Biochemist: How does a binder cover a greasy helical surface while accommodating the charged side chains around it? That is the problem at this site on a DUF3077 domain-containing protein from Pseudomonas solani.

The target sequence is: MNAKVKFQPRLAGESIKTVEGGGTSFHYSGDVDKEQFLFSVTPGVEMRDALNTIYLLLTMIEEPLHDAGMGEPLQDNEAWRVKFVFDAAQAGILSLIGALDEEAREAGQTVISMV

The starting minibinder is: SEEIEELKALLDYLKAVVKVLAILLDGKGNAEEEAKKVIEDYIDNLIKRYPAKIKAEFARKMKDFARIVLGDEEFVDTLEKKLEELEKEAKK

Predicted structure:
């Protein structure tokens, strides 16, 4: 009998927090050969708080990106800021997805699937 | 311009992911069904609005995400079929 793990739709009240993992660091330092990043998602941030922050980051880049799509080139500083905010938002999301992936694997080890 | 279209698709993807996670975190009655609708709407919009390469890339990202957060084998199979068709289109 294959146990099938299903992500629980009822995450309300769960203690899901950011984690360190693949893609949770961003912004290369000056040493490209070492692939070092200056920033990373701090582990242990509550998911609801992280989602609120990520949402705000995404709203900050909507207008610059819309303007670029209408043929207005991004200025040097604006392009750099848009990339930085994208990288930060993506790292935050990957941290939360990693946390959910780990929880799903642990649940699969302890749940006999009727679903 | 292709770079800008890819960034637009990435923004749409990240916004859809945030919305799905918020729905599942709230955990209300039809949360799973609502999350699936968000994912399906994203895929449908992606198919209608973006070039084949971008469609294939972000459909794969969304399929991988759906597998992690929902685990619904039937739903994921539906997304995989769409991905296979998009990958075939992208290689033409």
């Amino acid at each position: 009998m294959n146990a099938k793990v299903k992500f629980q739709p009822r995450l309300a009240g769960e203690s899901i927090k950011t984690v360190e993992g693949g893609g949770t660091s961003f912004h290369y330092s000056g040493d490209v050969d070492k692939e070092q990043f200056l920033f990373s998602v701090t582990p242990g941030v509550e998911m609801r708080d992280a989602l609120n922050t990520i949402y705000l980051l995404l709203t900050m880049i909507e207008e610059p990106l819309h303007d670029a799509g209408m043929g207005e080139p991004l200025q040097d500083n604006e392009a750099w800021r848009v990339k930085f905010v994208f990288d930060a938002a993506q790292a935050g999301i990957l941290s939360l997805i990693g946390a959910l992936d780990e929880e799903a694997r642990e649940a699969g080890q302890t749940v006999i699937s009727m679903v | 311009s292709e770079e800008i279209e890819e960034l637009k698709a990435l923004l749409d993807y990240l916004k859809a992911v945030v919305k799905v996670l918020a729905i599942l975190l709230d955990g209300k009655g039809n949360a799973e069904e609502e999350a699936k609708k968000v994912i399906e709407d994203y895929i449908d919009n992606l198919i209608k609005r973006y070039p084949a390469k971008i469609k294939a890339e972000f459909a794969r990202k969304m399929k991988d995400f759906a597998r992690i957060v929902l685990g619904d084998e039937e739903f994921v199979d539906t997304l995989e079929k769409k991905l296979e068709e998009l990958e075939k289109e992208a290689k033409k």

Structural biologist: The structures are model-generated and the binding effects are predicted from them, so neither is measured. Each trial mutates the best binder so far, the incumbent.

Biochemist: Take Ile68→Glu, in binder helix 3. The isoleucine rests against target Ile97 and Asp101. Is this variant worth pursuing?

Structural biologist: No, it is predicted to bind far worse. No reliable bound arrangement emerges, but a carboxylate probably suits neither the hydrophobic Ile97 nor the negative Asp101.

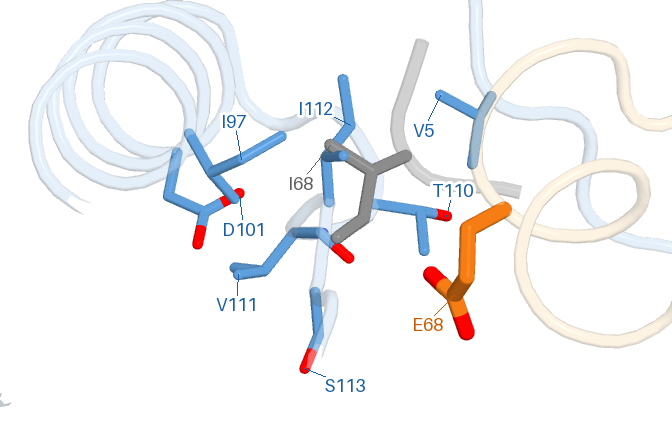
Ile68→Glu near target Ile97 and Asp101, with the old side chain gray, the new one orange and target residues blue. These views use one predicted model apiece and draw its polar contacts as dashes; the text follows the consensus of the predictions, so the two can differ.

Biochemist: Next come Leu7→Ile and Leu25→Trp, in helix 1. Leu7 touches target Leu65 and Phe86; Leu25 touches target Leu11, Met47 and Arg48. Stronger or weaker?

Structural biologist: Much weaker in the prediction, with the binder's placement uncertain. Tryptophan may be too bulky, or isoleucine the wrong shape; the pair doesn't separate them.

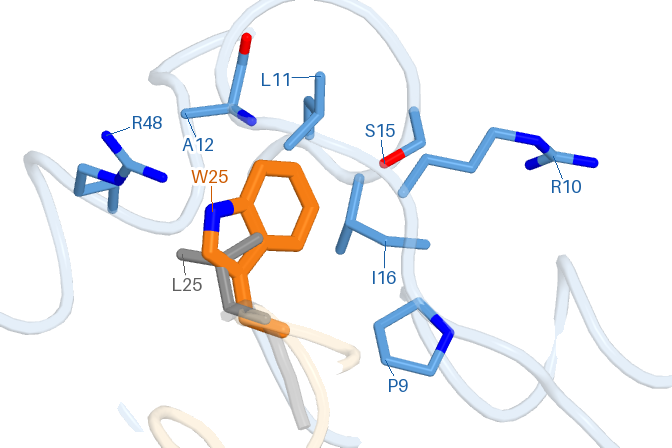
Leu25→Trp near target Leu11 and Arg48.

Biochemist: Glu32, in helix 2, forms a salt bridge with target Lys6. What is expected of Glu32→Pro?

Structural biologist: Likely severe impairment, with no dependable docking. Proline removes the charge and a backbone hydrogen-bond donor, so it may also distort the helix.

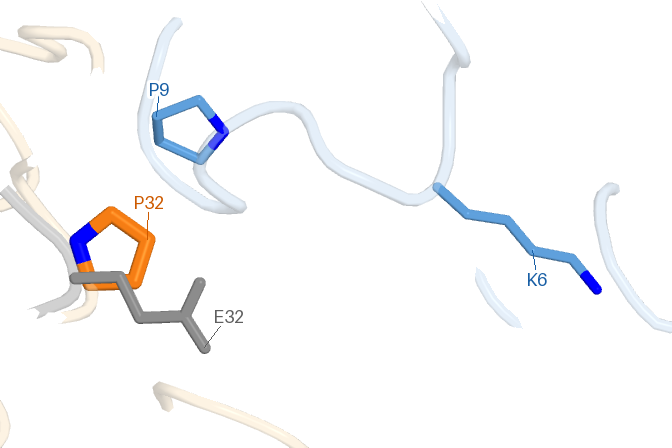
Glu32→Pro near target Lys6 and Pro9.

Biochemist: Lys15, in helix 1, pairs with the charge of target Glu62. Is binding better after Lys15→Phe, or not?

Structural biologist: Better, by prediction, and this becomes the incumbent. The ring lies against target Tyr55, Leu58, Thr59 and Glu62. Burying that broader surface plausibly outweighs a salt bridge that competes with water.

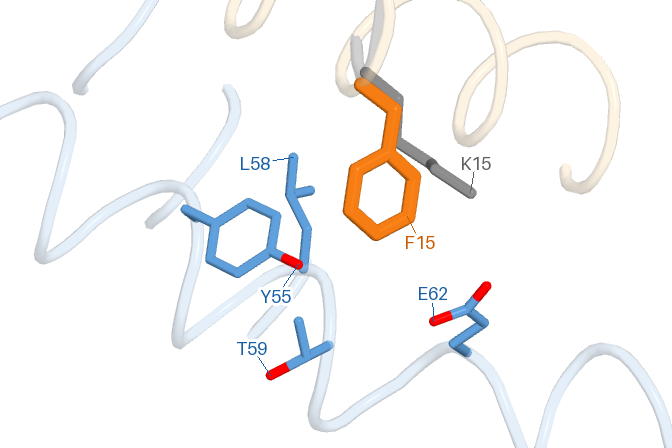
Lys15→Phe with target Tyr55, Leu58, Thr59 and Glu62.

Biochemist: Binder Ile68 now touches target Ile97, Leu100 and Asp101. Is Ile68→Leu worth pursuing?

Structural biologist: Yes, predicted binding improves, so it joins Phe15 in the incumbent. Leucine keeps the Leu100 and Asp101 contacts, while binder Asp26 gains a salt bridge to target Arg48. Moving the side chain's branch outward may let the binder settle differently.

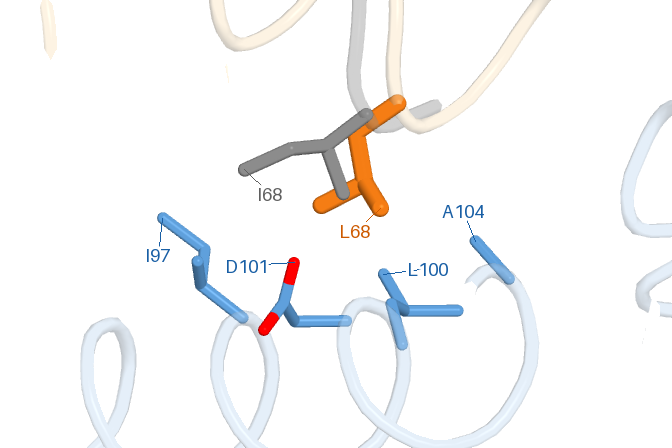
Ile68→Leu with target Ile97, Leu100, Asp101 and Ala104.

Biochemist: Consider Leu25→Gly with Glu32→Arg. Leu25 still meets target Leu11, Met47 and Arg48, while Glu32 only grazes target Lys6 and Gln8. Stronger or weaker?

Structural biologist: Far weaker, as modelled. Neither new residue holds a lasting contact, and binder Leu7 loses target Phe86, although binder Phe65 gains target Met114. Lost leucine packing and glycine's flexibility could explain it, but the charge reversal may contribute.

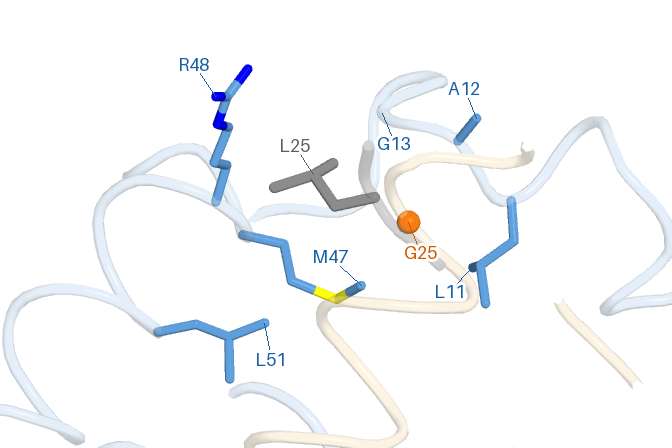
Leu25→Gly near target Leu11, Met47 and Arg48.

Biochemist: Phe65, in binder helix 3, just brushes target Ile97. What is the expected outcome of Phe65→Thr?

Structural biologist: Likely much poorer binding than the incumbent's. Threonine keeps that faint contact, but binder Asp26 loses its bridge to target Arg48. The ring may support the binder's own helical packing.

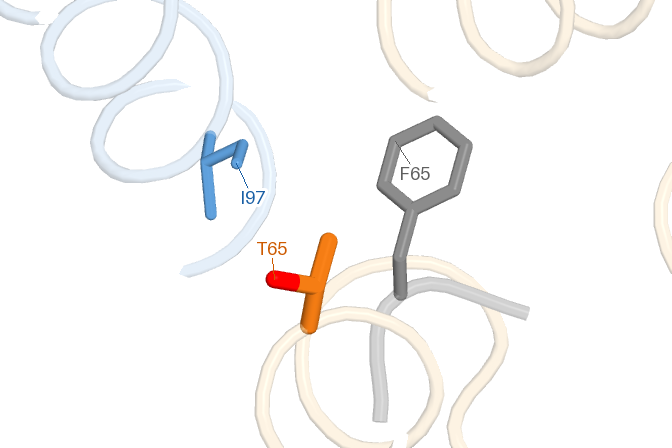
Phe65→Thr beside target Ile97.

Biochemist: Val18, in helix 1, sits against target Leu51, Tyr55 and Ile93. Is binding better after Val18→Ile?

Structural biologist: No, it is predicted to be far worse. There is no trustworthy complex to inspect, but the space may be too tight for one more carbon.

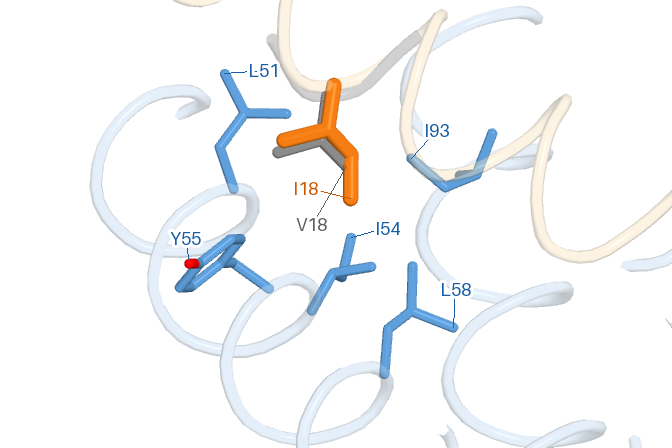
Val18→Ile among target Leu51, Ile54, Tyr55, Leu58 and Ile93.

Biochemist: Its neighbor Val17 makes only glancing contact with target Ile93. Is Val17→Ala worth pursuing?

Structural biologist: No, computed binding falls sharply. Alanine actually sits more firmly against Ile93, so the contacts don't explain the loss.

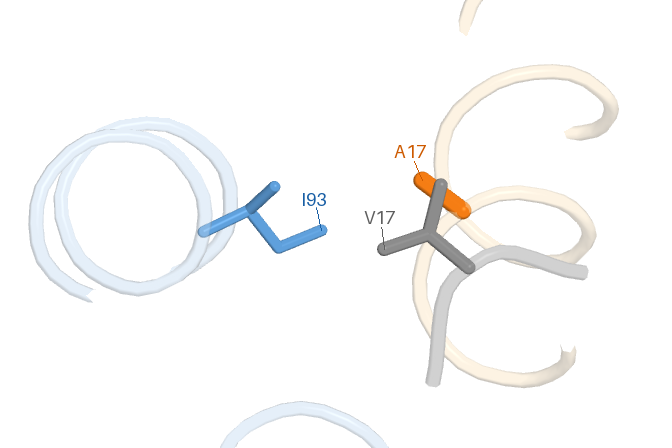
Val17→Ala beside target Ile93.

Biochemist: Further along helix 1, Leu21 contacts target Leu51, and Leu24 contacts target Leu11. With Leu21→Tyr and Leu24→Lys, stronger or weaker?

Structural biologist: Much weaker is the prediction, and the binder finds no convincing position. A larger polar ring or a charge could each disrupt leucine-to-leucine packing, so either might be responsible.

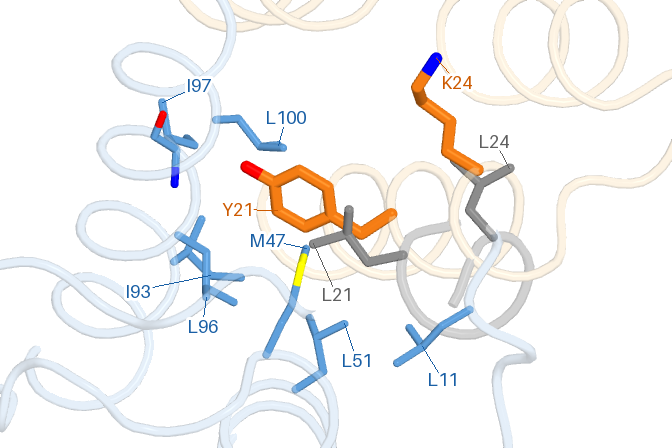
Leu21→Tyr and Leu24→Lys near target Leu11, Met47 and Leu51.

Biochemist: The binder's own Leu11, in helix 1, reaches target Leu58, Ile61, Glu62, Leu65 and Phe86. What should we expect from Leu11→Ile?

Structural biologist: Likely a large impairment. Isoleucine keeps Ile61, Leu65 and Phe86, and binder Ile4 slips off target Ala68. Equal bulk in a different shape may shift the helix, though the lost contacts alone needn't be the cause.

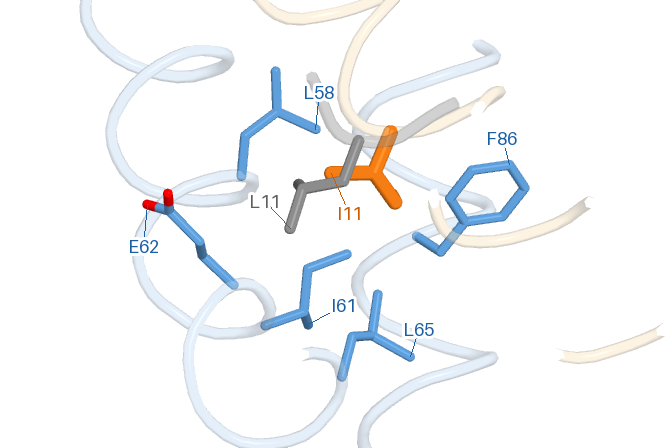
Leu11→Ile with target Leu58, Ile61, Glu62, Leu65 and Phe86.

Biochemist: Tyr13, also in helix 1, skims target Ile97. Is binding better after Tyr13→Met, or not?

Structural biologist: It's worse, as predicted, though less drastically. Methionine makes no consistent target contact. The ring may help at the interface edge, but so faint a contact is thin evidence.

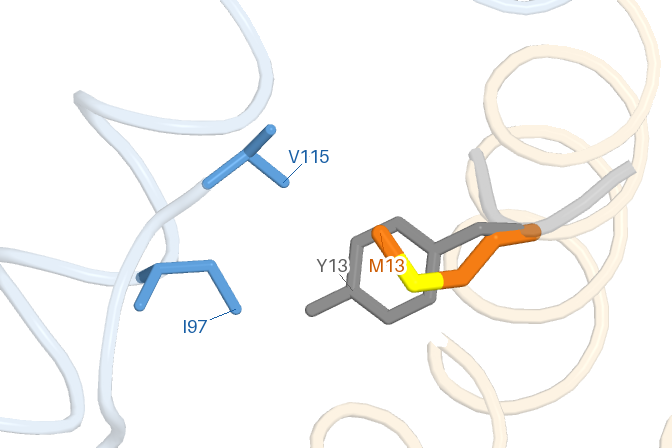
Tyr13→Met near target Ile97 and Val115.

Biochemist: Leu70, in helix 3, lightly touches the target loop at Lys6, Phe7 and Gln8. Is Leu70→Gly worth pursuing?

Structural biologist: No, modelled binding is far worse. Those light contacts persist, and binder Glu32 even gains target Phe7. The cost may lie within the binder, since glycine tends to destabilize helices.

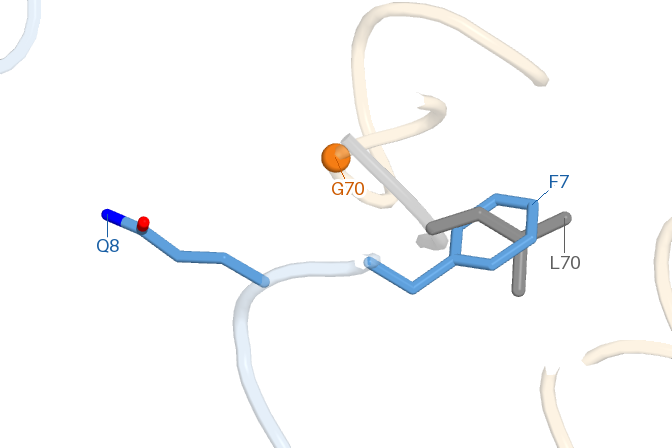
Leu70→Gly near target Phe7 and Gln8.

Biochemist: Leu10, in helix 1, leans on target Phe86. Is Leu10→Phe stronger or weaker?

Structural biologist: Far weaker, by prediction, even though the ring keeps Phe86 and adds target Gln90. Its extra bulk might interfere with how the helix sits.

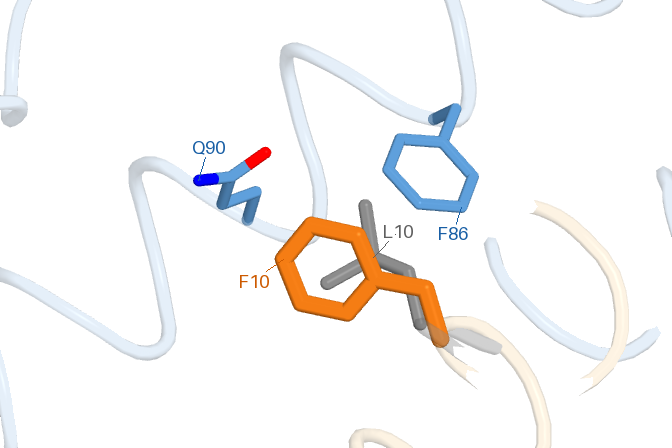
Leu10→Phe with target Phe86 and Gln90.

Biochemist: Now take Leu10→Asp with Leu11→Thr. The first leucine meets target Phe86; the second meets target Leu58, Ile61, Glu62, Leu65 and Phe86. What is expected?

Structural biologist: Likely improved binding, and both mutations enter the incumbent. Asp10 stays against Phe86, Thr11 retains only Ile61 and Leu65, and binder Leu14 gains target Ala89. Smaller side chains may let the helix seat more closely, but neither mutation can take the credit alone.

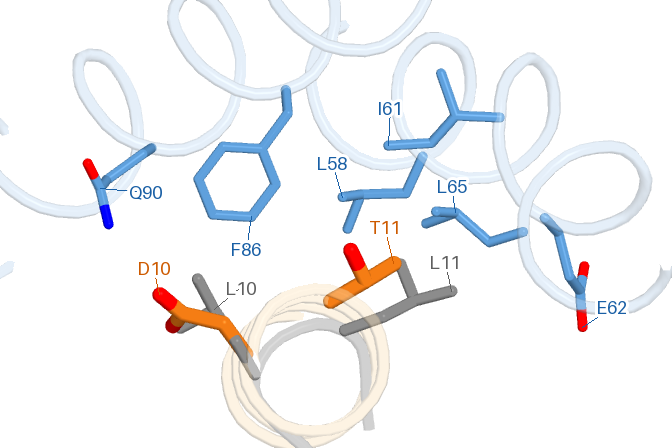
Leu10→Asp and Leu11→Thr near target Ile61, Leu65, Phe86 and Gln90.

Biochemist: Lys8, in helix 1, lies along target Leu65. Is binding better after Lys8→Arg?

Structural biologist: Not better; predicted binding is about unchanged, so lysine stays. Arginine also lies on Leu65, while binder Val18 loses target Ile93. Either side chain's hydrocarbon stretch probably serves here.

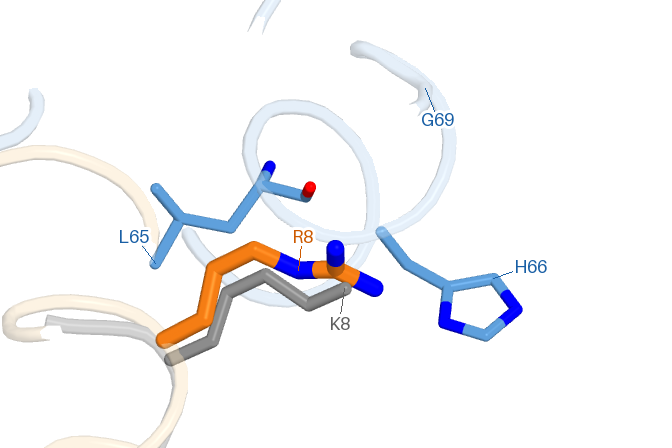
Lys8→Arg near target Leu65, His66 and Gly69.

Biochemist: Ala22, in helix 1, scarcely reaches target Leu51. Is Ala22→Ser worth pursuing?

Structural biologist: Not for binding, which is computed to be similar, so the incumbent stands. Serine grazes target Arg48 and Leu51. Binder Leu25 gains target Leu11 while binder Val18 loses target Ile93, changes that may offset each other.

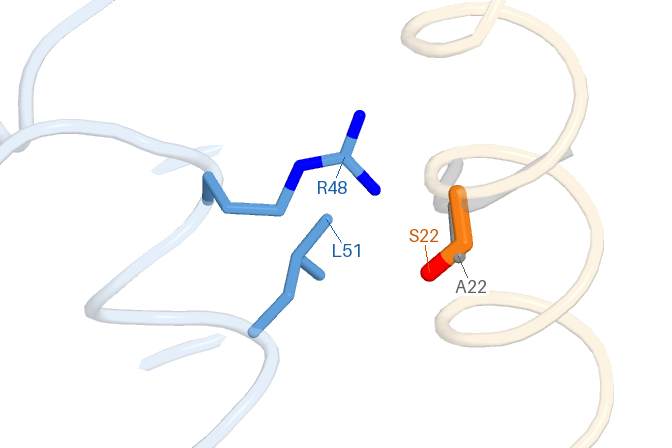
Ala22→Ser with target Arg48 and Leu51.

Biochemist: Asn45, in helix 2, has no persistent target contact. Is Asn45→Thr stronger or weaker?

Structural biologist: Neither; the prediction is about equal, and asparagine stays. Threonine doesn't engage the target either, which probably explains the indifference.

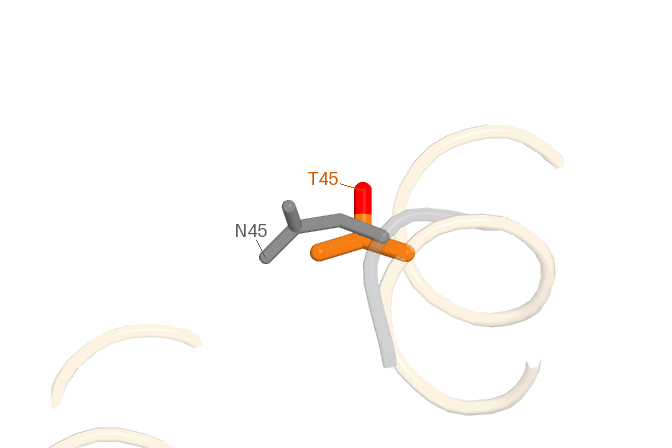
Asn45→Thr, with no target residue close enough to draw.

Biochemist: Which design comes out best overall?

Structural biologist: The one carrying Leu10→Asp, Leu11→Thr, Lys15→Phe and Ile68→Leu. It is predicted to bind far better than the start, with a confidently modelled interface.

Its sequence is: SEEIEELKADTDYLFAVVKVLAILLDGKGNAEEEAKKVIEDYIDNLIKRYPAKIKAEFARKMKDFARLVLGDEEFVDTLEKKLEELEKEAKK

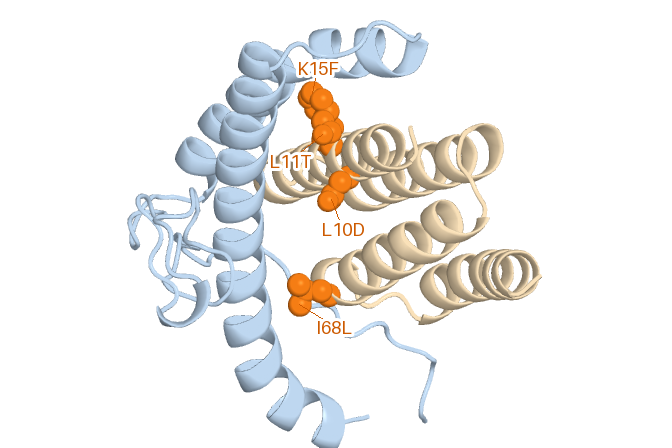
The final complex, with the target pale blue, the binder pale orange and side chains that differ from the start as orange spheres.

Biochemist: So what does this target want from a binder?

Structural biologist: The predictions favor a closely fitted, mostly hydrophobic face on helix 1. At its center, binder Leu14 meets target Leu58, Phe86, Ala89, Gln90 and Ile93. An aromatic ring at binder position 15 covers the patch around target Tyr55, and a compact valine at 18 fits beside target Leu51 and Ile54.

Toward one end, binder Ile4, Leu7 and Lys8 cover target Ala68, Leu65 and Phe86, with the smaller Asp10 and Thr11 favored as a pair. Toward the other, binder leucines 21, 24 and 25 meet target Leu51, Leu11 and Met47, and binder Asp26 pairs with target Arg48. Helix 3 adds Leu68 against target Leu100 and Asp101.

The predictions disfavor an acid at binder position 68, extra bulk at 10 or 18, isoleucine at 11, and proline or glycine at the helical sites tried. They also favor keeping binder Tyr13, Val17, Phe65 and Leu70, even where their target contacts look slight.